# Substitutions in a nanobody designed against a DUF86 protein

The target, a DUF86 domain-containing protein from Planctomycetota: MQPETRKFLYDVFQACEGLLEFTEGKNLADYKAELLLRSGVERQLMIIGEALSQAEKIDSNISNTISNIRQIVNLRNVIVHGYSTIENETIWGILQEHVPKLHEQVKILLGK

The starting nanobody, 112 residues long: EVQLVESGGGLVQAGGSLRLSCVASGITIDGSFLAWYRQPPGNERDWVATILGDLTNAADSVKGRFTVSRDNAKNTLYLQMNSLEPEDTATYYCWDYFNGIWGQGTLVTVSS

Modelled complex:
Amino acid sequence: MQPETRKFLYDVFQACEGLLEFTEGKNLADYKAELLLRSGVERQLMIIGEALSQAEKIDSNISNTISNIRQIVNLRNVIVHGYSTIENETIWGILQEHVPKLHEQVKILLGK
Amino acid sequence: EVQLVESGGGLVQAGGSLRLSCVASGITIDGSFLAWYRQPPGNERDWVATILGDLTNAADSVKGRFTVSRDNAKNTLYLQMNSLEPEDTATYYCWDYFNGIWGQGTLVTVSS
């Protein structure tokens, strides 16, 4: 793995760690009520999408381990460009199901 | 050009089932971030369900009754609607978050 690919994957790993920390002990009602939490989550999701995009450009083989990489990368574009807001329920679902999976997949690539 | 065409709407009795289809062209369903919305007569469009990669999520009002899925070979998104209620009467639209495109809609009428 090239050093730059490893750096971007580490950025993804750290953002996942942040998301897991931000949402610990929270539920959907908290997410809907707390603007600061939503803003922090959106920022980390944008970081993940950009870092994965950069890592994939250097080493396209990471897509063999990271499921849904194209959807995750393109999620950043929806957040940034704002064709419409993504429902809080959908973001919460991503945080509960998608982020832990990505965290483990990136951990495999970094430590293995 | 990206196009979404809904079908499968119609008149159904309360307690019945219906499956809506959204056929996509100009995009690949497998790589897409898609949702179903509905617009009850005289009201605003409401979110129904979303699919992104492996993640599916649905509004509380339809959770357990409606299931979103896709058929990659037919490039088609589905909404399986079970245990229909008169309150489910609406025009149903599919939405593409990445391209900002709505379908034309398909009318579902649930009679008591």

The site spanned two helical stretches of the target and the loop between them. Its nonpolar residues Leu75, Val78, Ile86 and Ile94 lay among polar ones such as Gln71, Glu87 and Thr90. The nanobody met them with all three CDR loops and with framework residues Tyr37 and Trp47. Numbering is sequential along each chain and follows no antibody scheme.

All structures, and all gains or losses in binding, were computed rather than measured. Each candidate was compared with its parent, the best design up to that point.

## Glycine 53 to tyrosine, phenylalanine 98 to methionine, glycine 100 to histidine

This candidate was predicted to bind far worse and was discarded. In the parent, binder Phe98 lay against target Val78, while the two glycines grazed target Asn68, Gln71 and Tyr83. Bulky rings may not have fitted where the glycines sat, but no reliable pose emerged to separate the three effects.

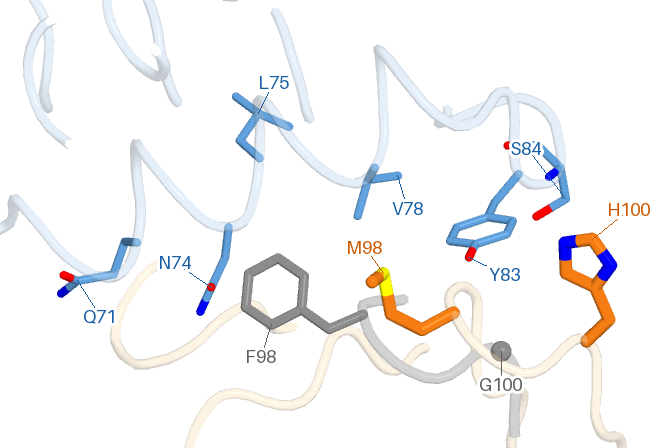
Phenylalanine 98 to methionine and glycine 100 to histidine near target Asn74, Val78 and Tyr83, with old side chains gray, new ones orange and target residues blue. Only one of the repeated predictions is pictured each time, with dashes for its possible hydrogen bonds; only those that persist from model to model count as bonds in the text.

## Glycine 53 to alanine

Predicted affinity rose, and this candidate became the parent. Like the glycine, Ala53 in CDR2 only brushed target Asn68 and Gln71, though it also approached target His98. Its neighbours gained more: binder Leu52 packed against that histidine and Asp54 hydrogen-bonded to it. Alanine restricts the backbone more than glycine does, and may have steadied the loop.

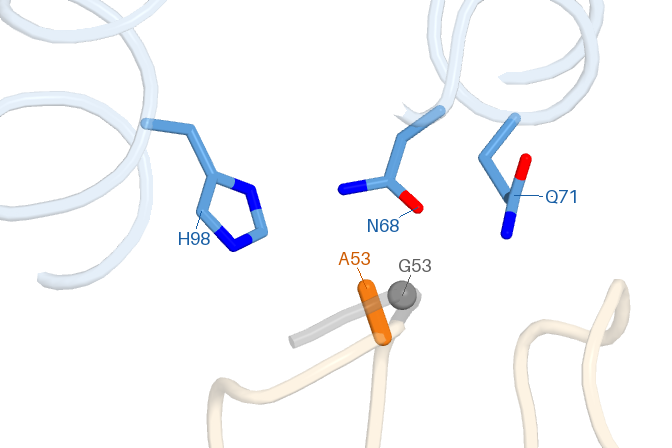
Glycine 53 to alanine, with target Asn68, Gln71 and His98.

## Phenylalanine 33 to alanine, aspartate 54 to tyrosine, tyrosine 97 to serine

By the model, this combination was far less likely to bind, and it could not be placed with confidence. Binder Phe33 had covered target Leu75, Ile86 and Thr90; Asp54 had paired with target His98 and Lys101; and Tyr97 had rested on target Val78 while hydrogen-bonding to Glu87. Losing two rings and a charge together left the individual costs unknown.

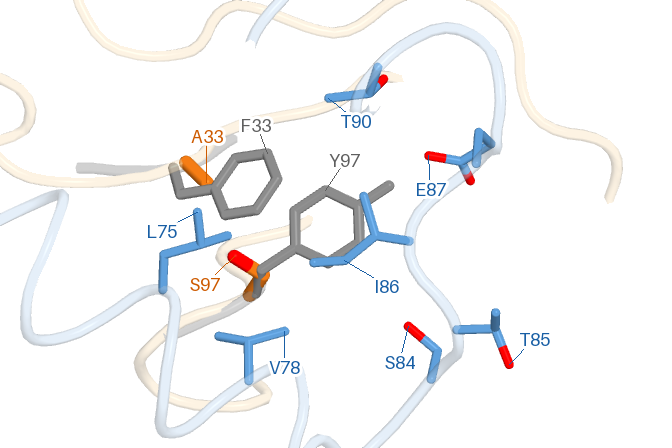
Tyrosine 97 to serine and phenylalanine 33 to alanine, laid onto the parent's pose, with target Leu75, Val78, Ile86, Glu87 and Thr90.

## Glycine 31 to aspartate

Predicted binding was essentially unchanged, so the parent stayed. Asp31 in CDR1 skimmed target Gln71 as the glycine had, and its charge found no partner. Binder Ala53 settled against target Asn68 without evident benefit.

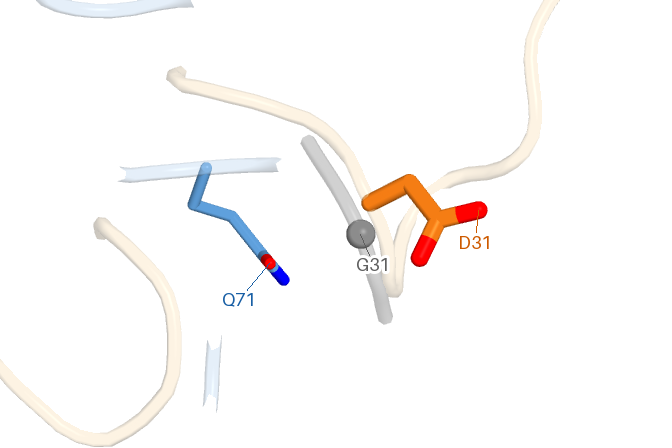
Glycine 31 to aspartate beside target Gln71.

## Phenylalanine 98 to serine

Predicted affinity fell steeply, and the serine was dropped. The CDR3 ring had packed against target Gln71, Asn74 and Val78, whereas serine hardly reached Val78. Despite some new contacts elsewhere, binder Leu52 and Asp54 lost target His98, and the salt bridge to Lys101 broke. Removing the ring seems to have disturbed the wider interface.

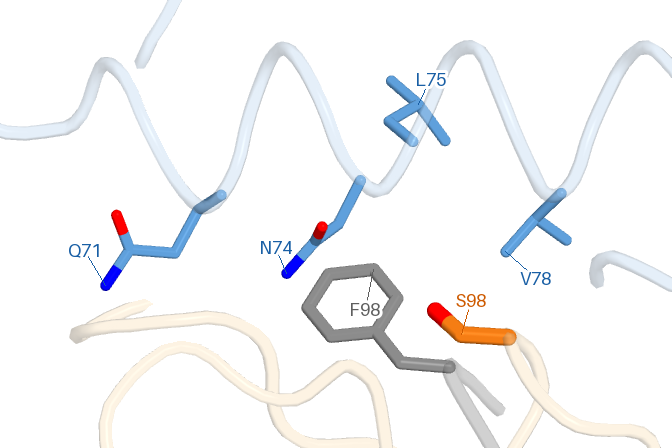
Phenylalanine 98 to serine, with target Gln71, Asn74, Leu75 and Val78.

## Asparagine 57 to threonine

This candidate was predicted to bind far better and took over as parent. Binder Asn57 had leaned on target Glu89 and hydrogen-bonded to its backbone. Thr57 instead packed and hydrogen-bonded with target Thr90, and binder Leu55 gained contact with target His98. Carrying both a hydroxyl and a methyl, threonine plausibly matched the mixed polar and nonpolar surface of Thr90.

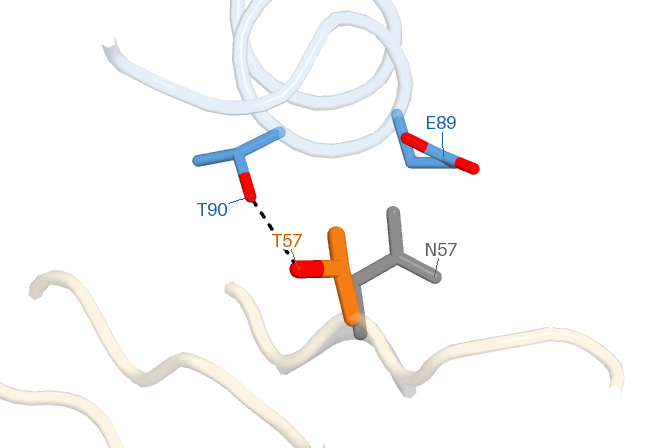
Asparagine 57 to threonine, with target Glu89 and Thr90.

## Phenylalanine 33 to methionine

The model found little difference in binding, and phenylalanine was retained. Met33 in CDR1 kept target Leu75 and Ile86 but gave up Thr90. A long, flexible, nonpolar side chain could apparently do most of the ring's work.

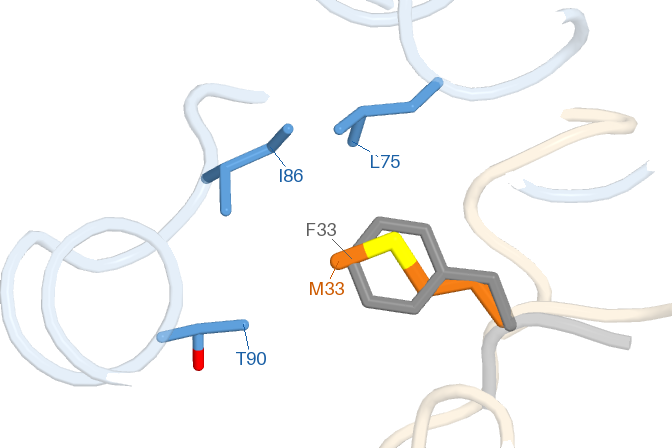
Phenylalanine 33 to methionine against target Leu75, Ile86 and Thr90.

## Phenylalanine 98 to serine, alongside Thr57

On this parent, serine made the nanobody less likely to bind, by the model, and it was not kept. Ser98 hydrogen-bonded to target Asn74, and binder Phe33 reached target Val78. These and other new contacts apparently could not replace the ring's packing on target Gln71, Asn74 and Val78, or binder Leu52's lost contact with target His98.

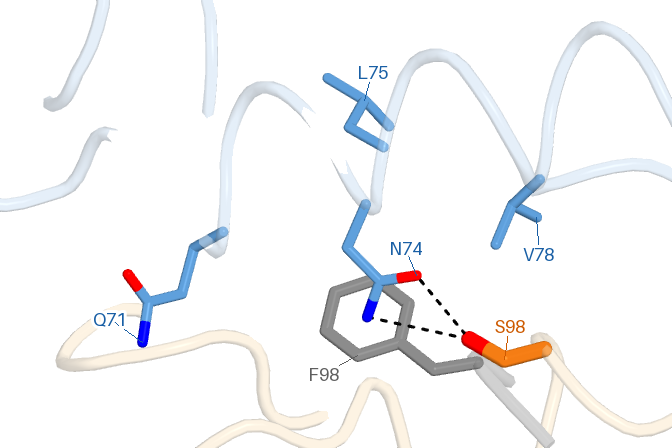
Phenylalanine 98 to serine, with target Gln71, Asn74, Leu75 and Val78.

## Glycine 31 to serine

Predicted affinity held level, leaving the parent in place. Like glycine, Ser31 made only glancing contact with target Gln71, and its hydroxyl added no hydrogen bond to the target.

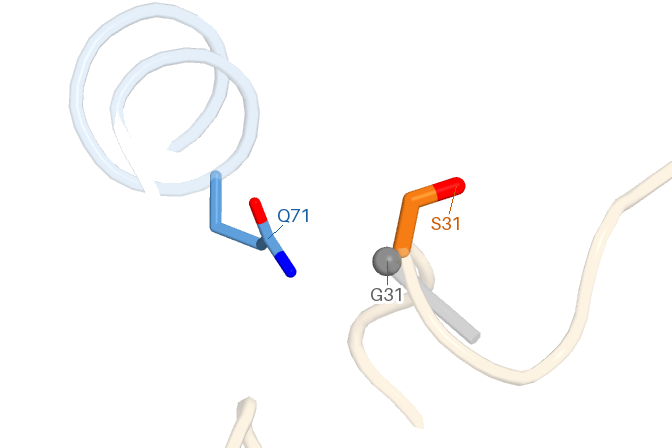
Glycine 31 to serine next to target Gln71.

## Glycine 31 to tyrosine, leucine 52 to isoleucine, phenylalanine 98 to threonine

Together these were predicted to bind much worse and were set aside. Binder Tyr31 picked up target Arg70 and a backbone hydrogen bond to Asn74. However, Ile52 only grazed target Gln71, Ile94 and His98, where leucine had packed, and Thr98 scarcely met target Val78 and Tyr83. Weaker packing at either position, or both, probably outweighed the gain.

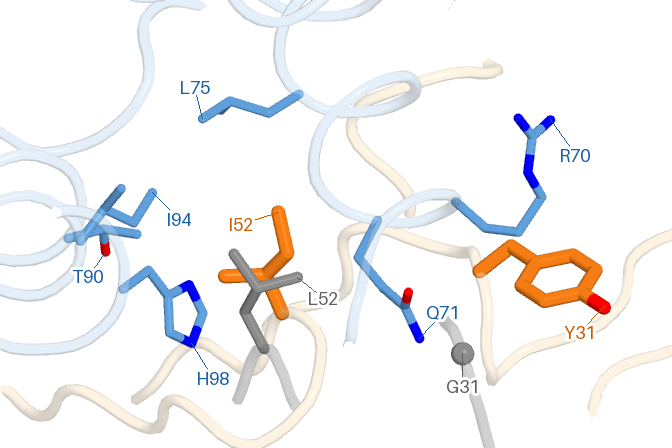
Leucine 52 to isoleucine and glycine 31 to tyrosine, with target Arg70, Gln71, Ile94 and His98.

## Phenylalanine 98 to asparagine

Modelled affinity declined, so phenylalanine stayed. Binder Asn98 hydrogen-bonded to the backbone of target Asn74 but lost the ring's packing, including that on Val78. As with serine, a hydrogen bond seemed a poor exchange for nonpolar cover.

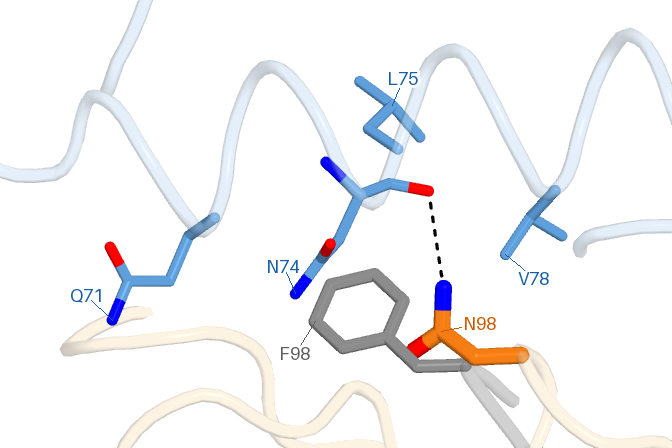
Phenylalanine 98 to asparagine, with target Gln71, Asn74, Leu75 and Val78.

## Glycine 31 to arginine

This candidate was about as likely to bind as its parent, by the model, and did not replace it. Even the long Arg31 merely brushed target Gln71. Tolerance of either charge suggested a position largely exposed to solvent.

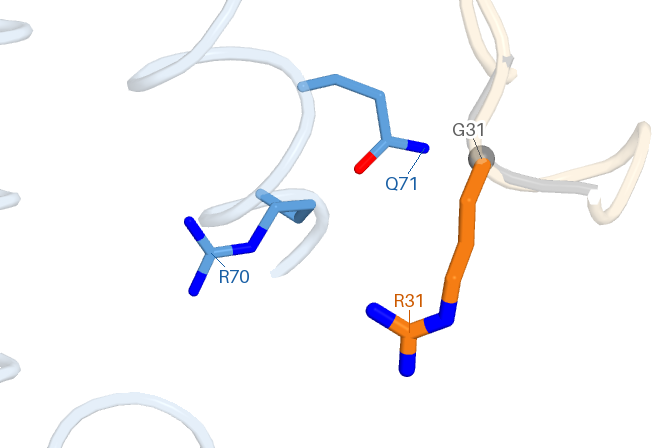
Glycine 31 to arginine near target Arg70 and Gln71.

## Leucine 55 to histidine

Predicted affinity dropped sharply, and leucine was kept. Binder Leu55 had lain along target Gly93, Ile94, Glu97 and His98. Histidine kept most of this and hydrogen-bonded to that glutamate, but binder Leu52 lost target Ile94 and His98, and Asp54 lost its hydrogen bond. The flat, polar ring may have shifted CDR2 on the helix.

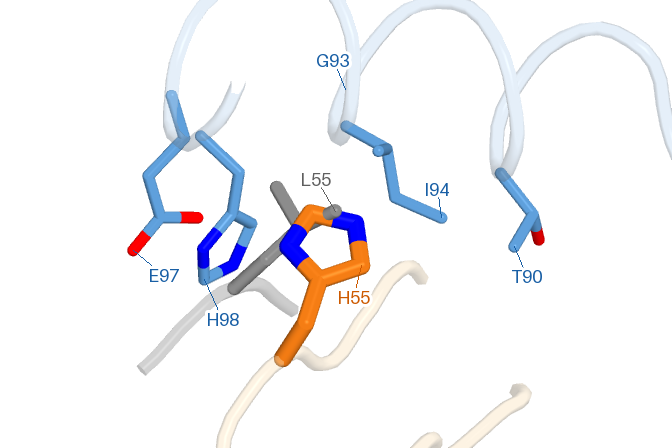
Leucine 55 to histidine along target Gly93, Ile94, Glu97 and His98.

## Phenylalanine 33 to isoleucine

The isoleucine candidate was predicted to bind worse and went no further. Ile33 held target Leu75 and gained Val78 but lost Ile86 and Thr90. Binder Leu52 also came away from target Gln71, Ile94 and His98, although new hydrogen bonds formed to Glu87. Shorter than phenylalanine or methionine and branched near the backbone, isoleucine probably could not span the patch.

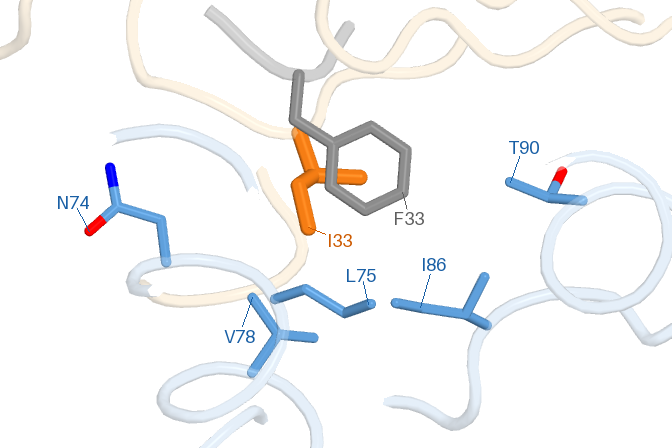
Phenylalanine 33 to isoleucine, with target Leu75, Val78, Ile86 and Thr90.

## Glycine 31 to leucine, aspartate 54 to tyrosine, threonine 57 to serine

The model rated this set much less likely to bind, and the parent stood. Binder Leu31 only skimmed target Gln71. Tyr54 forfeited the aspartate's hydrogen bond to target His98 and salt bridge to Lys101. Ser57 kept the hydrogen bond to target Thr90 but, lacking the methyl, lost the packing. Either loss could have mattered.

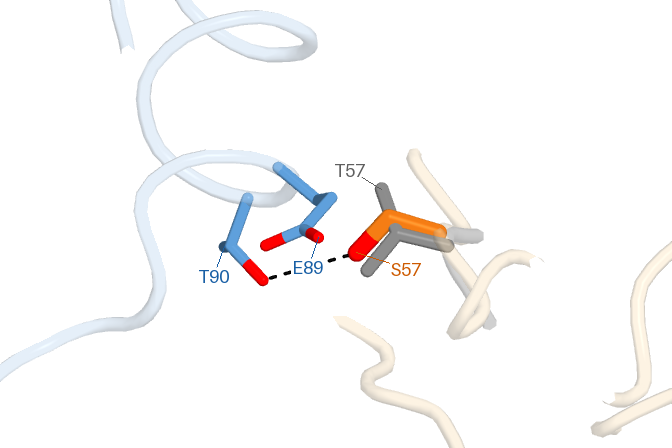
Threonine 57 to serine, with target Glu89 and Thr90.

## Serine 32 to alanine, leucine 52 to tryptophan, phenylalanine 98 to leucine

Predicted affinity improved, and all three substitutions passed into the new parent. Binder Trp52 kept leucine's contacts with target Gln71, Ile94 and His98, extended to Ile72 and Leu75, and hydrogen-bonded to the Gln71 backbone. The broad indole appeared well suited to bridging the two helices.

Binder Leu98 still covered target Asn74 and Val78, while position 32 had no lasting target contact before or after. Binder Trp95 gained a hydrogen bond to target Ser84, and Asp54 lost its salt bridge. Trp52 offered the most visible explanation, but it was not tested alone.

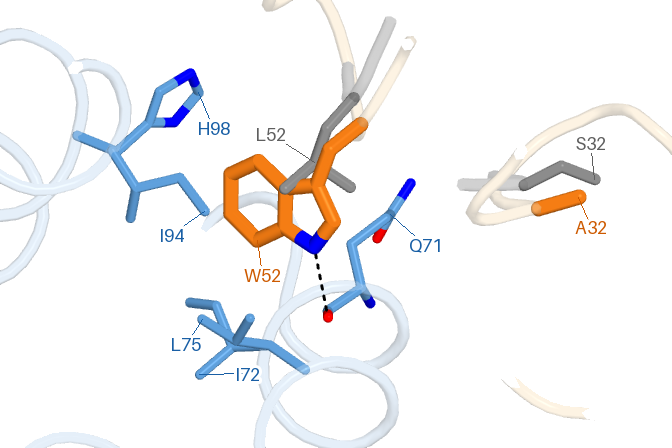
Leucine 52 to tryptophan and serine 32 to alanine, with target Gln71, Ile72, Leu75, Ile94 and His98.

## Tryptophan 95 to leucine

Computed binding hardly moved, and tryptophan remained. In CDR3, Trp95 had packed on target Tyr83 and hydrogen-bonded to Ser84, whereas leucine only grazed Ser84. New hydrogen bonds from binder Trp47 and Thr50 to target Glu87 may have compensated.

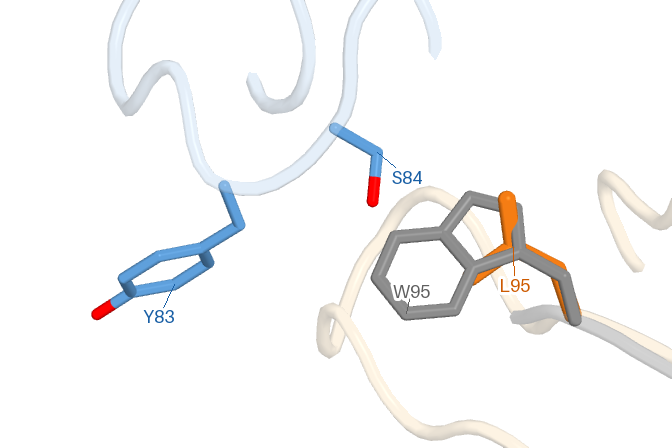
Tryptophan 95 to leucine beside target Tyr83 and Ser84.

## Glycine 31 to aspartate, tryptophan 52 to leucine, leucine 98 to methionine

A large fall in predicted affinity ruled this candidate out. Binder Leu52 packed only on target Gln71, losing the indole's hydrogen bond and its reach across both helices. Met98 preserved the contacts with target Asn74 and Val78, and Asp31, neutral on an earlier parent, made a backbone hydrogen bond to Asn74. That pointed toward the loss of tryptophan without isolating it.

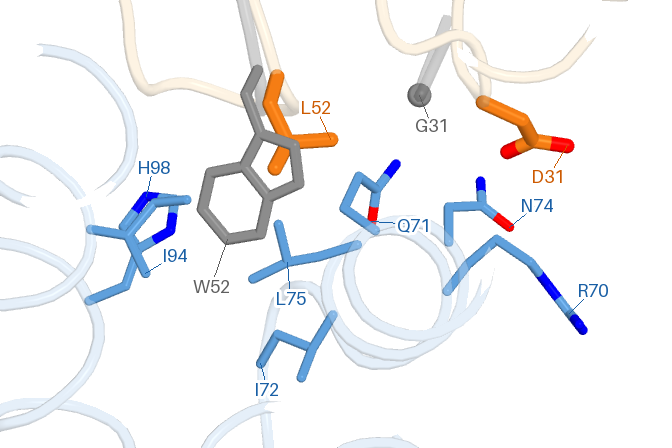
Tryptophan 52 to leucine and glycine 31 to aspartate, with target Gln71, Ile72, Asn74, Leu75, Ile94 and His98.

## Glycine 31 to alanine

The prediction for binding stayed about the same, and glycine was retained. Where glycine had brushed target Gln71 and Asn74, Ala31 packed on Arg70 and made a backbone hydrogen bond to Asn74. The contacts do not explain why this brought no gain.

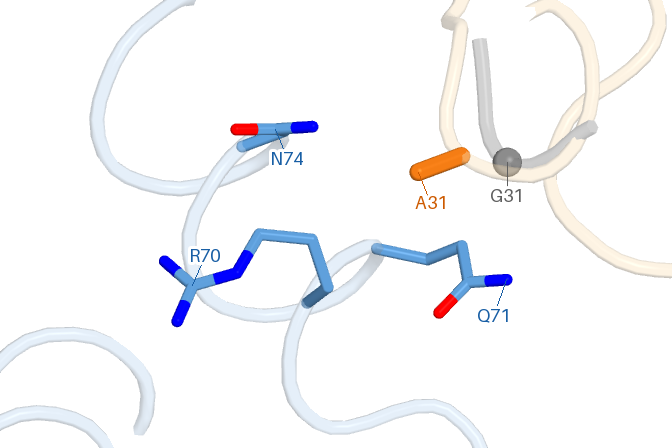
Glycine 31 to alanine, with target Arg70, Gln71 and Asn74.

## The resulting design

The best design overall carried serine 32 to alanine, leucine 52 to tryptophan, glycine 53 to alanine, asparagine 57 to threonine and phenylalanine 98 to leucine. It was predicted to bind far better than the starting nanobody, with a confidently modelled interface.

Its sequence: EVQLVESGGGLVQAGGSLRLSCVASGITIDGAFLAWYRQPPGNERDWVATIWADLTTAADSVKGRFTVSRDNAKNTLYLQMNSLEPEDTATYYCWDYLNGIWGQGTLVTVSS

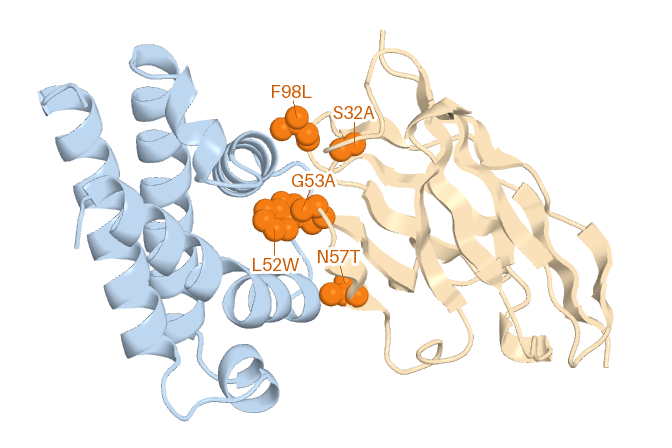
The whole final complex, with the target pale blue, the binder pale orange and side chains that differ from the start as orange spheres.

## What this target wants from a binder

The predictions favored close packing on both helices, supported by hydrogen bonds. In CDR2, that meant alanine at 53, leucine at 55 against target Gly93 and Ile94, and threonine at 57 against target Thr90. They probably also favored tryptophan at 52, reaching from target Ile72 and Leu75 to Ile94 and His98.

Binder position 33 did best with a long nonpolar side chain, phenylalanine or methionine, spanning target Leu75 and Ile86. Position 98 appeared to need nonpolar cover for target Val78, supplied by phenylalanine or, in the final combination, leucine. Binder Asp54 hydrogen-bonded to target His98, and Tyr37 and Tyr97 to target Glu87, though none was tested alone. Position 31 tolerated varied side chains, and position 95 accepted leucine.

The predictions argued against small polar residues at binder position 98, isoleucine at 33 and histidine at 55. Each of those candidates gained a hydrogen bond while losing packing, and each was predicted to bind worse.